Binding a charged strand surface on an Advenella esterase

The chemical problem at this site on an esterase from Advenella was to cover exposed hydrophobic side chains while accommodating the charged and polar groups scattered among them. The surface is mostly β-strand with flanking loops, and an amide, a hydroxyl or a charge is seldom far away.

Target sequence: MTDQTLPEHYRPLNRFSSFSDLTGPFYEKVVDGRHIGIGIRVEESHLNKVGVAHGGLIMTVADNAFGDAILNANEEPVSFVTMSLTCEFMSAVHAGDWLEATVDIQRKGKRVVFANCDLRVGDKKVAFATALFSMINTTKA

Starting binder: GAEFKYSKEALKLLIKRFKQNHKSEIELIKKGVKEDDDDDEESIKQTDIAIQKMRQRFEENLKILEKQLKNN

This is the structural model for those sequences.
Amino acid sequence: MTDQTLPEHYRPLNRFSSFSDLTGPFYEKVVDGRHIGIGIRVEESHLNKVGVAHGGLIMTVADNAFGDAILNANEEPVSFVTMSLTCEFMSAVHAGDWLEATVDIQRKGKRVVFANCDLRVGDKKVAFATALFSMINTTKA
Amino acid sequence: GAEFKYSKEALKLLIKRFKQNHKSEIELIKKGVKEDDDDDEESIKQTDIAIQKMRQRFEENLKILEKQLKNN
């Protein structure tokens, strides 16, 4: 098992869940302490029956990128849930591709966050997503 | 691996849906910010900036989709 070289500035994403373990591994890109986006190497286990990345995998990458961006936009721990996620799939993504997701938070309200995400393989934008997130109360310890 | 292209008919439907979604998203951000934030000059300015970004992103992505339609 030869570890593929991570693109510059990527490191393992330190937010874990059983779903992320099942669908990952995911990586985050950080430059000068600023979160830029999420990346993943597309592998055979990520493909649909026609041999391209499953639409659900691409949406999972986007959702993880949104979550990471929202967490990094807040000084305190926050809890939130996805209200809506719409993804437009423009081009196929293949095994071996490095899929990158970059999020721009359009508006961070007290209760609702509006954000968008561009998904790229190299210079090619292969998909784009828009999402709404609901901020929820944190249970006291 | 496999490569695919949408039919012209599918691309037209996708573009139509994309335009409809963009319109709805603009209305949602205007309404949501008004109900979630105050009506001060800074809040209005941030909403205008967000809408400008959303329109720019919309035009960029529309061009990509329209190019695919033209090349089909």

The binder, a 72-residue miniprotein, laid two helices across these strands. Helix 1 ran past the target's F128, T130 and F114 toward R111, while helix 2 returned past R107, Q106 and N116 to M90. An N-terminal loop reached the target's F89 and H94. All structures and binding outcomes here were computed, and none was measured. Each round modified the best design so far, the parent.

The first round made L28N+V33A in helix 1, and the predicted outcome was essentially no change in binding. Before and after, binder residue 28 only grazed the target's F114 and L132, and residue 33 its R107. Both side chains were probably too peripheral in this pose to matter much. The parent was retained.

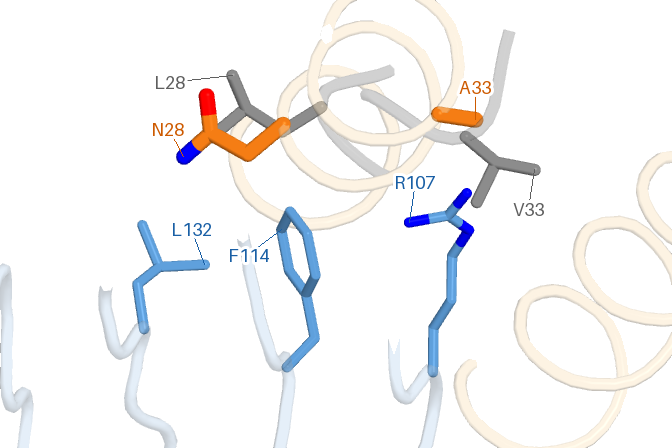
L28N+V33A near target R107, F114 and L132, with old side chains gray, new ones orange and target residues blue. Throughout, dashed lines are the polar contacts of just the one model drawn; the description keeps to bonds found in a majority of the models.

Introducing E3K+F4L+I29L+D36K brought a decline in predicted binding. At the end of helix 1, binder D36 had formed a salt bridge with target R111 and hydrogen bonds to the K110 and R111 backbone. The lysine lost these and lay against target M83, R111, V112 and S134. Binder K3 gave up a hydrogen bond to target H94, and L29 loosened against R107 and F114, although L4 gained contact with V52. Charge reversal beside a basic loop was a plausible cost, though not isolated. The set was dropped.

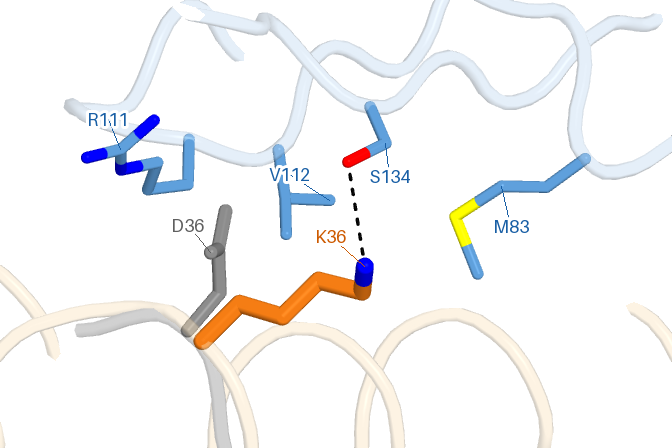
D36K with target M83, R111, V112 and S134, the old binder laid onto the new pose.

The Y6L+I64W variant was expected to bind less tightly than the parent. In the binder's N-terminal loop, Y6 had hydrogen-bonded to the backbone of target F89, while I64 in helix 2 had rested against target M90 and K125. Leucine cannot make that bond, and tryptophan needs more room, but the variant could not be placed reliably enough to separate these explanations. Neither was kept.

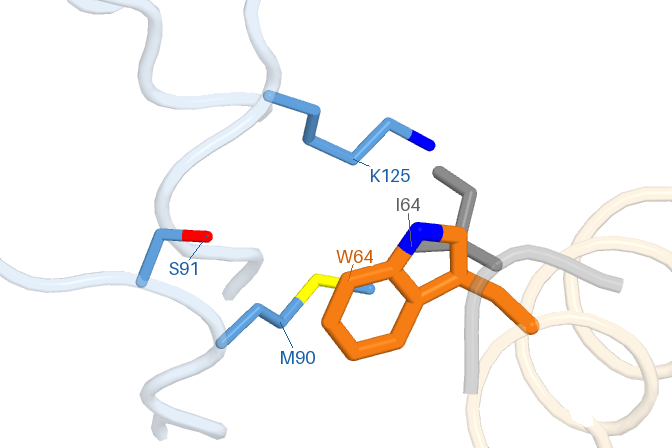
I64W near target M90, S91 and K125.

With F4Y+E25R, the predicted outcome was an improvement. In the loop, binder Y4 settled against target V52 and A92, which phenylalanine had only brushed. In helix 1, E25 had hydrogen-bonded to target T130. The arginine stayed against T130 but bonded instead to Q106 and the A131 backbone. Its long reach and multiple donors seemed suited to the oxygens of these strands, although either substitution could have supplied the gain. This became the parent.

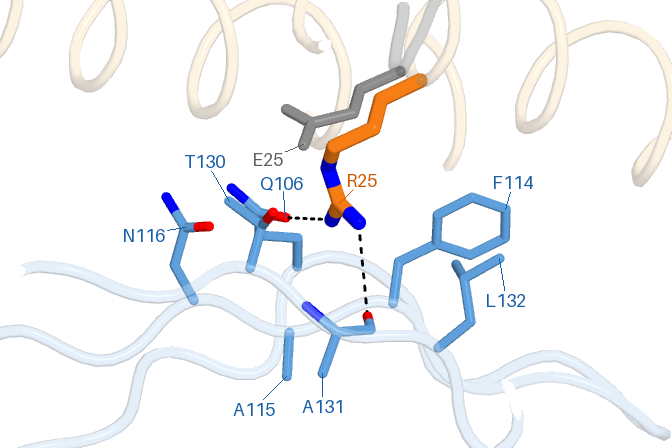
E25R among target Q106, F114, A115, N116, T130, A131 and L132.

Introducing V33F+T47G weakened predicted binding. Binder F33 in helix 1 made fuller contact with target R107 than valine had, but G47 lost the hydrogen bond that the parent's threonine made to that arginine. Glycine also tends to destabilize helices, so the cost may have been partly structural. The pair was discarded.

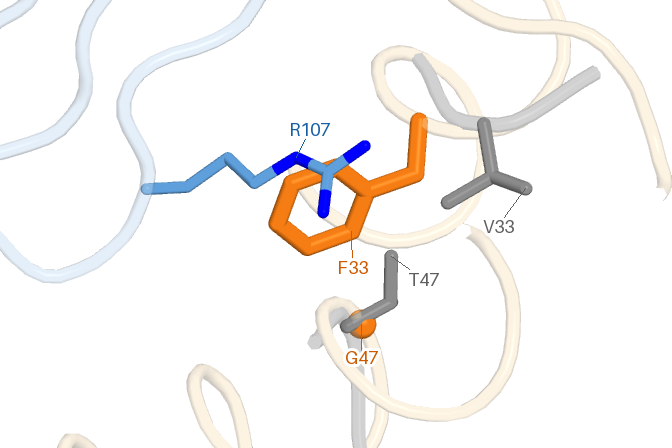
V33F+T47G beside target R107.

The R25K+L28F+K53D+L65A variant was also expected to bind less tightly. Binder K25 bonded to target T130 instead of Q106 and A131, and F28 shifted from the target's F114 to L132. In helix 2, D53 bonded to target Q106 but replaced a salt bridge to D104 with like-charge proximity. Binder A65 scarcely reached target M90, whereas leucine had covered both M90 and F128. Any of these could have contributed, and the parent stood.

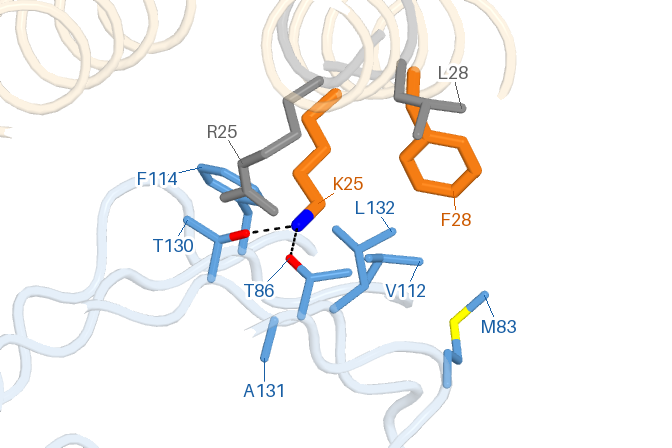
R25K+L28F with target M83, T86, V112, F114, T130, A131 and L132.

The single substitution G32Y, in helix 1, left predicted binding about the same. Glycine had made no persistent contact, whereas the tyrosine lay against target R107, V112 and F114 and hydrogen-bonded to the V112 backbone. However, binder I29 lost contact with target R107, and binder D36 no longer rested against target R111. The ring may have exchanged one set of contacts for another, and it was not retained.

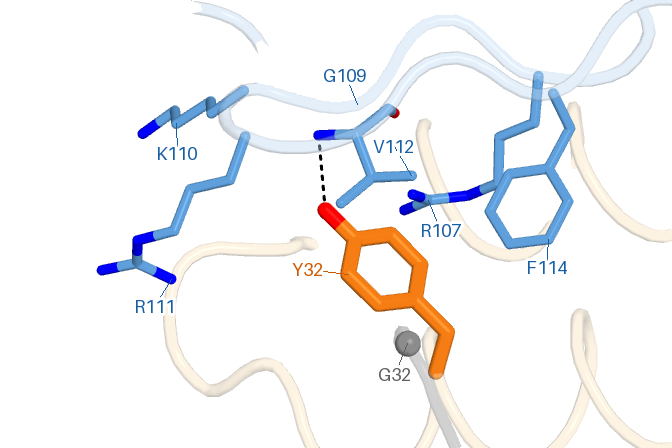
G32Y among target R107, G109, K110, R111, V112 and F114.

Introducing Y4F+T47Q+K53W+Q68Y produced a large decline in predicted binding. In the parent, binder Y4 had contacted target V52 and A92, T47 had bonded to R107, K53 had paired with D104, and Q68 had bonded to the M90 backbone. Tryptophan could not preserve the ion pair, but no trustworthy model of the complex emerged, so the cause remained unresolved. All four were dropped.

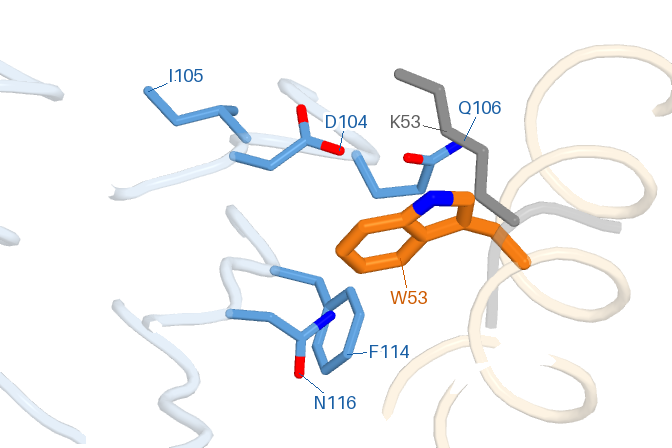
K53W near target D104, I105, Q106, F114 and N116.

The L28E+K53R variant was predicted to bind less tightly than the parent. Binder R53 preserved the salt bridge to target D104 and added a hydrogen bond to the I105 backbone. Binder E28, however, largely withdrew from target F114, and the binder's D37 lost its salt bridge to target R107. A carboxylate is a poor partner for an aromatic face, but the two substitutions were not separated. Neither was carried forward.

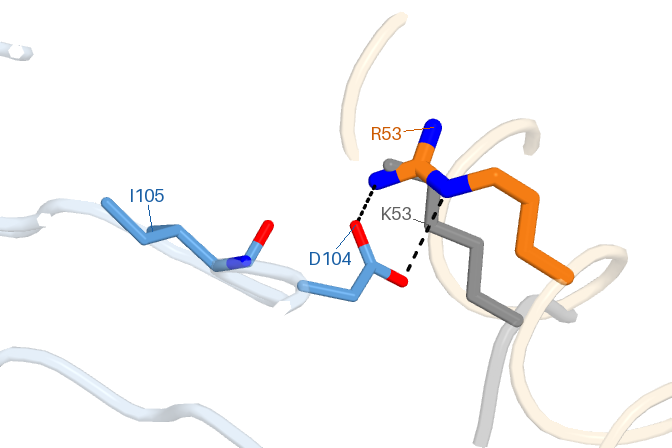
K53R with target D104 and I105.

For R25Q+N61R, the computed outcome was a decline. Binder Q25 still touched target T130 but lacked arginine's bonds to Q106 and A131. In helix 2, N61 had bonded to target K125. Its replacement paired with target D118 and bonded to N116, T130 and the C117 and A129 backbone, while binder R57 lost its packing against N116. The two arginines may have competed for one site, or the loss at position 25 may have dominated. The parent remained.

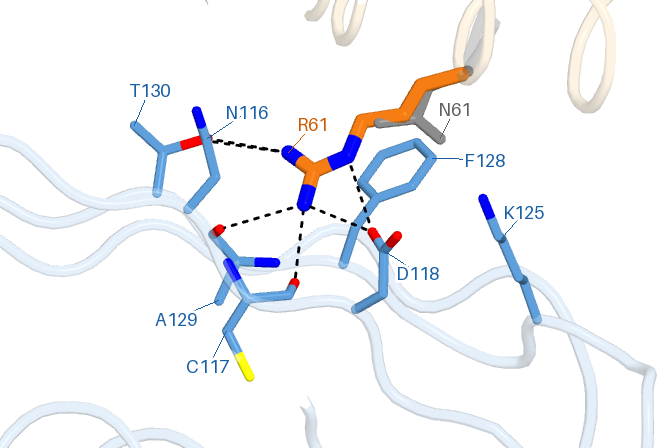
N61R among target N116, C117, D118, K125, F128, A129 and T130.

Introducing A2L gave no appreciable shift in predicted binding. Both alanine and leucine at this binder loop position hydrogen-bonded to target H94 through their own backbone, which probably made the side chain incidental. Alanine stayed.

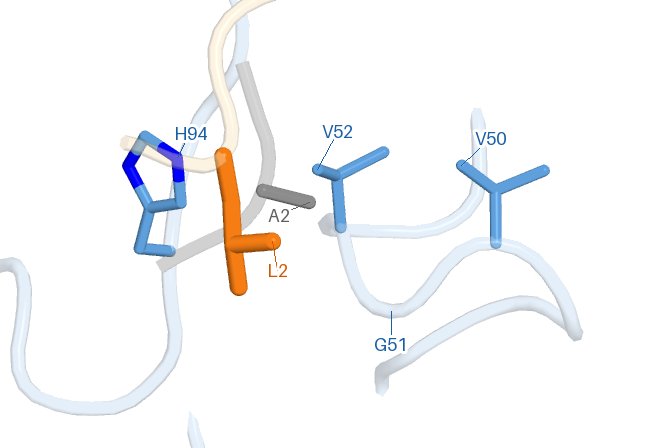
A2L near target V50, G51, V52 and H94.

The L14H+A50H+M54I+R57K variant was expected to bind far less tightly. Binder L14 in helix 1 had skimmed target E88. In helix 2, A50 had skimmed target Q106 and R107, M54 had rested against Q106 and F114, and R57 had contacted N116 and paired with D118. Added bulk at 50 or branching at 54 might have disturbed the fit, but the pose was too uncertain to tell. The set was discarded.

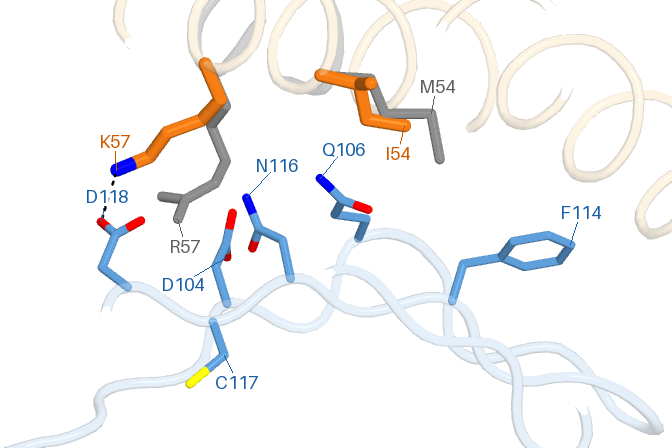
R57K+M54I near target D104, Q106, F114, N116, C117 and D118.

With G32S alone, the predicted outcome was a large improvement. Where glycine had offered no lasting contact, the binder's serine hydrogen-bonded to target R107 and fitted against F114. The salt bridge that target R107 had made with binder D37 gave way to one with D36. Since tyrosine here had touched more of the target without benefit, the position seemed to favor a small side chain with a hydroxyl close to the helix. This became the parent.

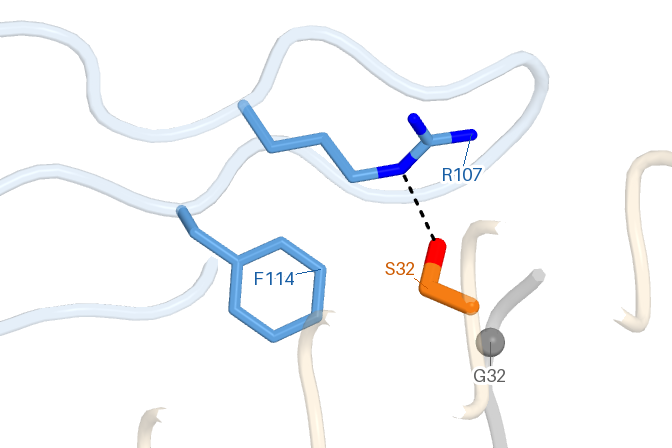
G32S beside target R107 and F114.

Introducing D38E+L65Y lowered predicted binding. In the loop between the binder's helices, D38 had formed a salt bridge with target R107. Glutamate carried the same charge but made no stable contact, suggesting that geometry mattered, although binder D37 regained a bridge to R107. Binder Y65 kept leucine's contact with target M90 and added a hydrogen bond to E88. That did not rescue the pair, which was dropped.

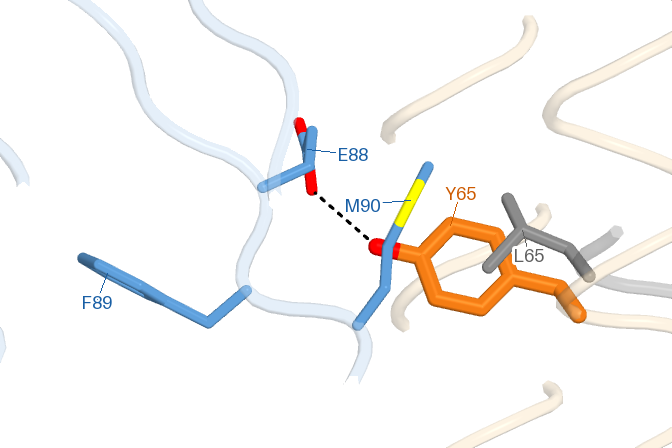
L65Y with target E88, F89 and M90.

The I29V+R57Y variant was expected to bind more tightly than the parent. Binder V29 kept contact with target F114 while releasing Q106 and R107. Binder R57 had formed salt bridges with target D104 and D118. The tyrosine gave these up, spread across N116, F128 and T130, and bonded to the C117 and A129 backbone. A ring bearing a hydroxyl plausibly suited this mixed patch, though the valine may have shared the credit. Both entered the parent.

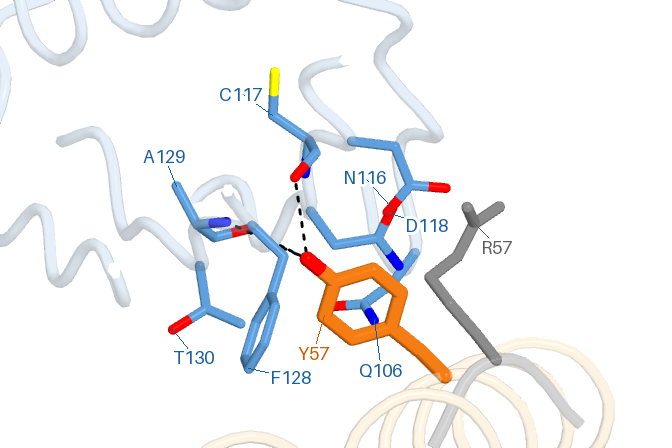
R57Y among target Q106, N116, C117, D118, F128, A129 and T130.

For A2S+L14M+V33A+Q68M, the computed outcome was an improvement. Binder M14 and, near the end of helix 2, M68 lay against target E88 and M90 respectively, where their predecessors had made only glancing contact. Binder S2 kept alanine's backbone bond to target A92, and A33 drew back from R107. Binder Y57 also exchanged its bond to target A129 for one to D118. The flexible methionines were plausible contributors, though neither was tested alone. All four were carried forward.

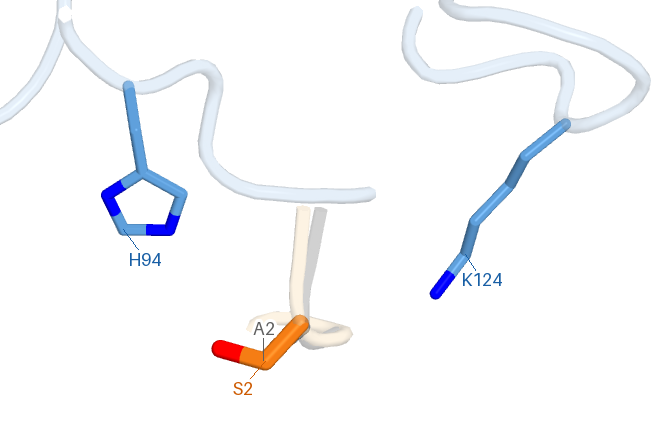
A2S near target H94 and K124.

Introducing N21A+E35H+K53L+L65N caused a large decline in predicted binding. In helix 1, binder A21 lost asparagine's hydrogen bond to target T130, while H35 retained a backbone bond to R111. Binder L53 still touched target Q106 but lost D104 and I105, and N65 traded contact with M90 and F128 for a bond to E88. Binder S32 also lost its bond to target R107. With so many losses, no single cause could be assigned, and the parent stood.

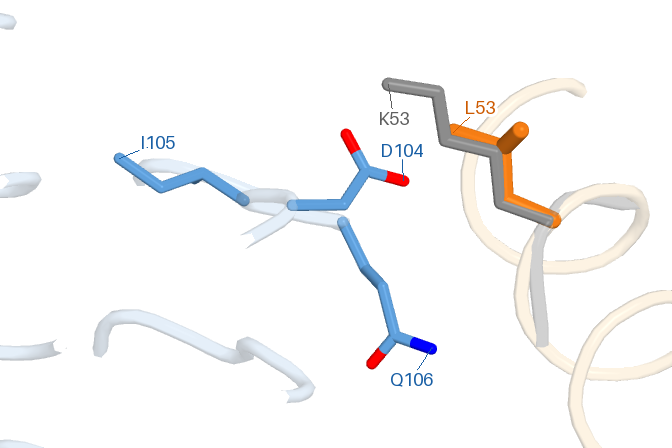
K53L with target D104, I105 and Q106.

The best design was therefore the one from round 16, carrying A2S+Y4+L14M+E25R+I29V+G32S+V33A+R57Y+Q68M, where Y4 came from F4Y. It had a confidently modelled interface and was predicted to bind far better than the start.

Final binder: GSEYKYSKEALKLMIKRFKQNHKSRIELVKKSAKEDDDDDEESIKQTDIAIQKMRQYFEENLKILEKMLKNN

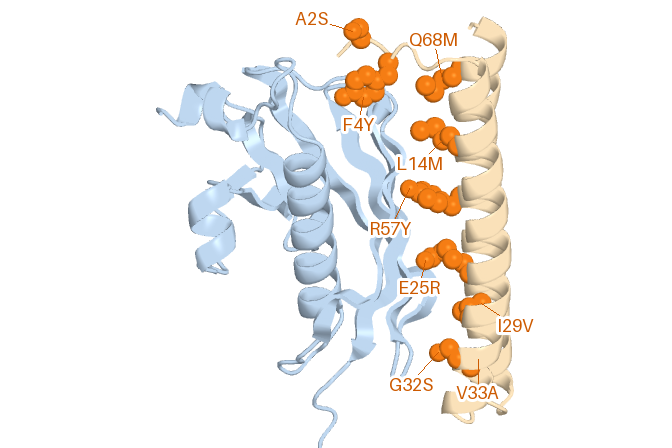
The whole final complex, with the target pale blue, the binder pale orange and side chains that differ from the start as orange spheres.

The predictions favored side chains matched to each small patch of this target. The clearest case, isolated by a single substitution, was serine at binder position 32, against target R107 and F114. Other preferences were inferred from combined substitutions. The target's basic R107, K110 and R111 region suited aspartates at binder 36 and 38. The central strands suited arginine at binder 25, tyrosine at 57 and lysine at 53, the last facing target D104. Target F114 was covered by aliphatic residues at binder 28 and 29 and methionine at 54, and target M90 by hydrophobic residues at 64, 65 and 68. Tyrosines at binder 4 and 6 held the N-terminal loop along target F89 to A92.

The predictions discouraged variants that reversed the charge at binder 36 or 53, shortened R25, or replaced L65 with a smaller or more polar residue, although each of these came with other changes. Extra bulk at 2 or 32 brought no predicted gain. The favored designs kept short-range hydrogen bonds and ion pairs intact while covering the hydrophobic surface beside them.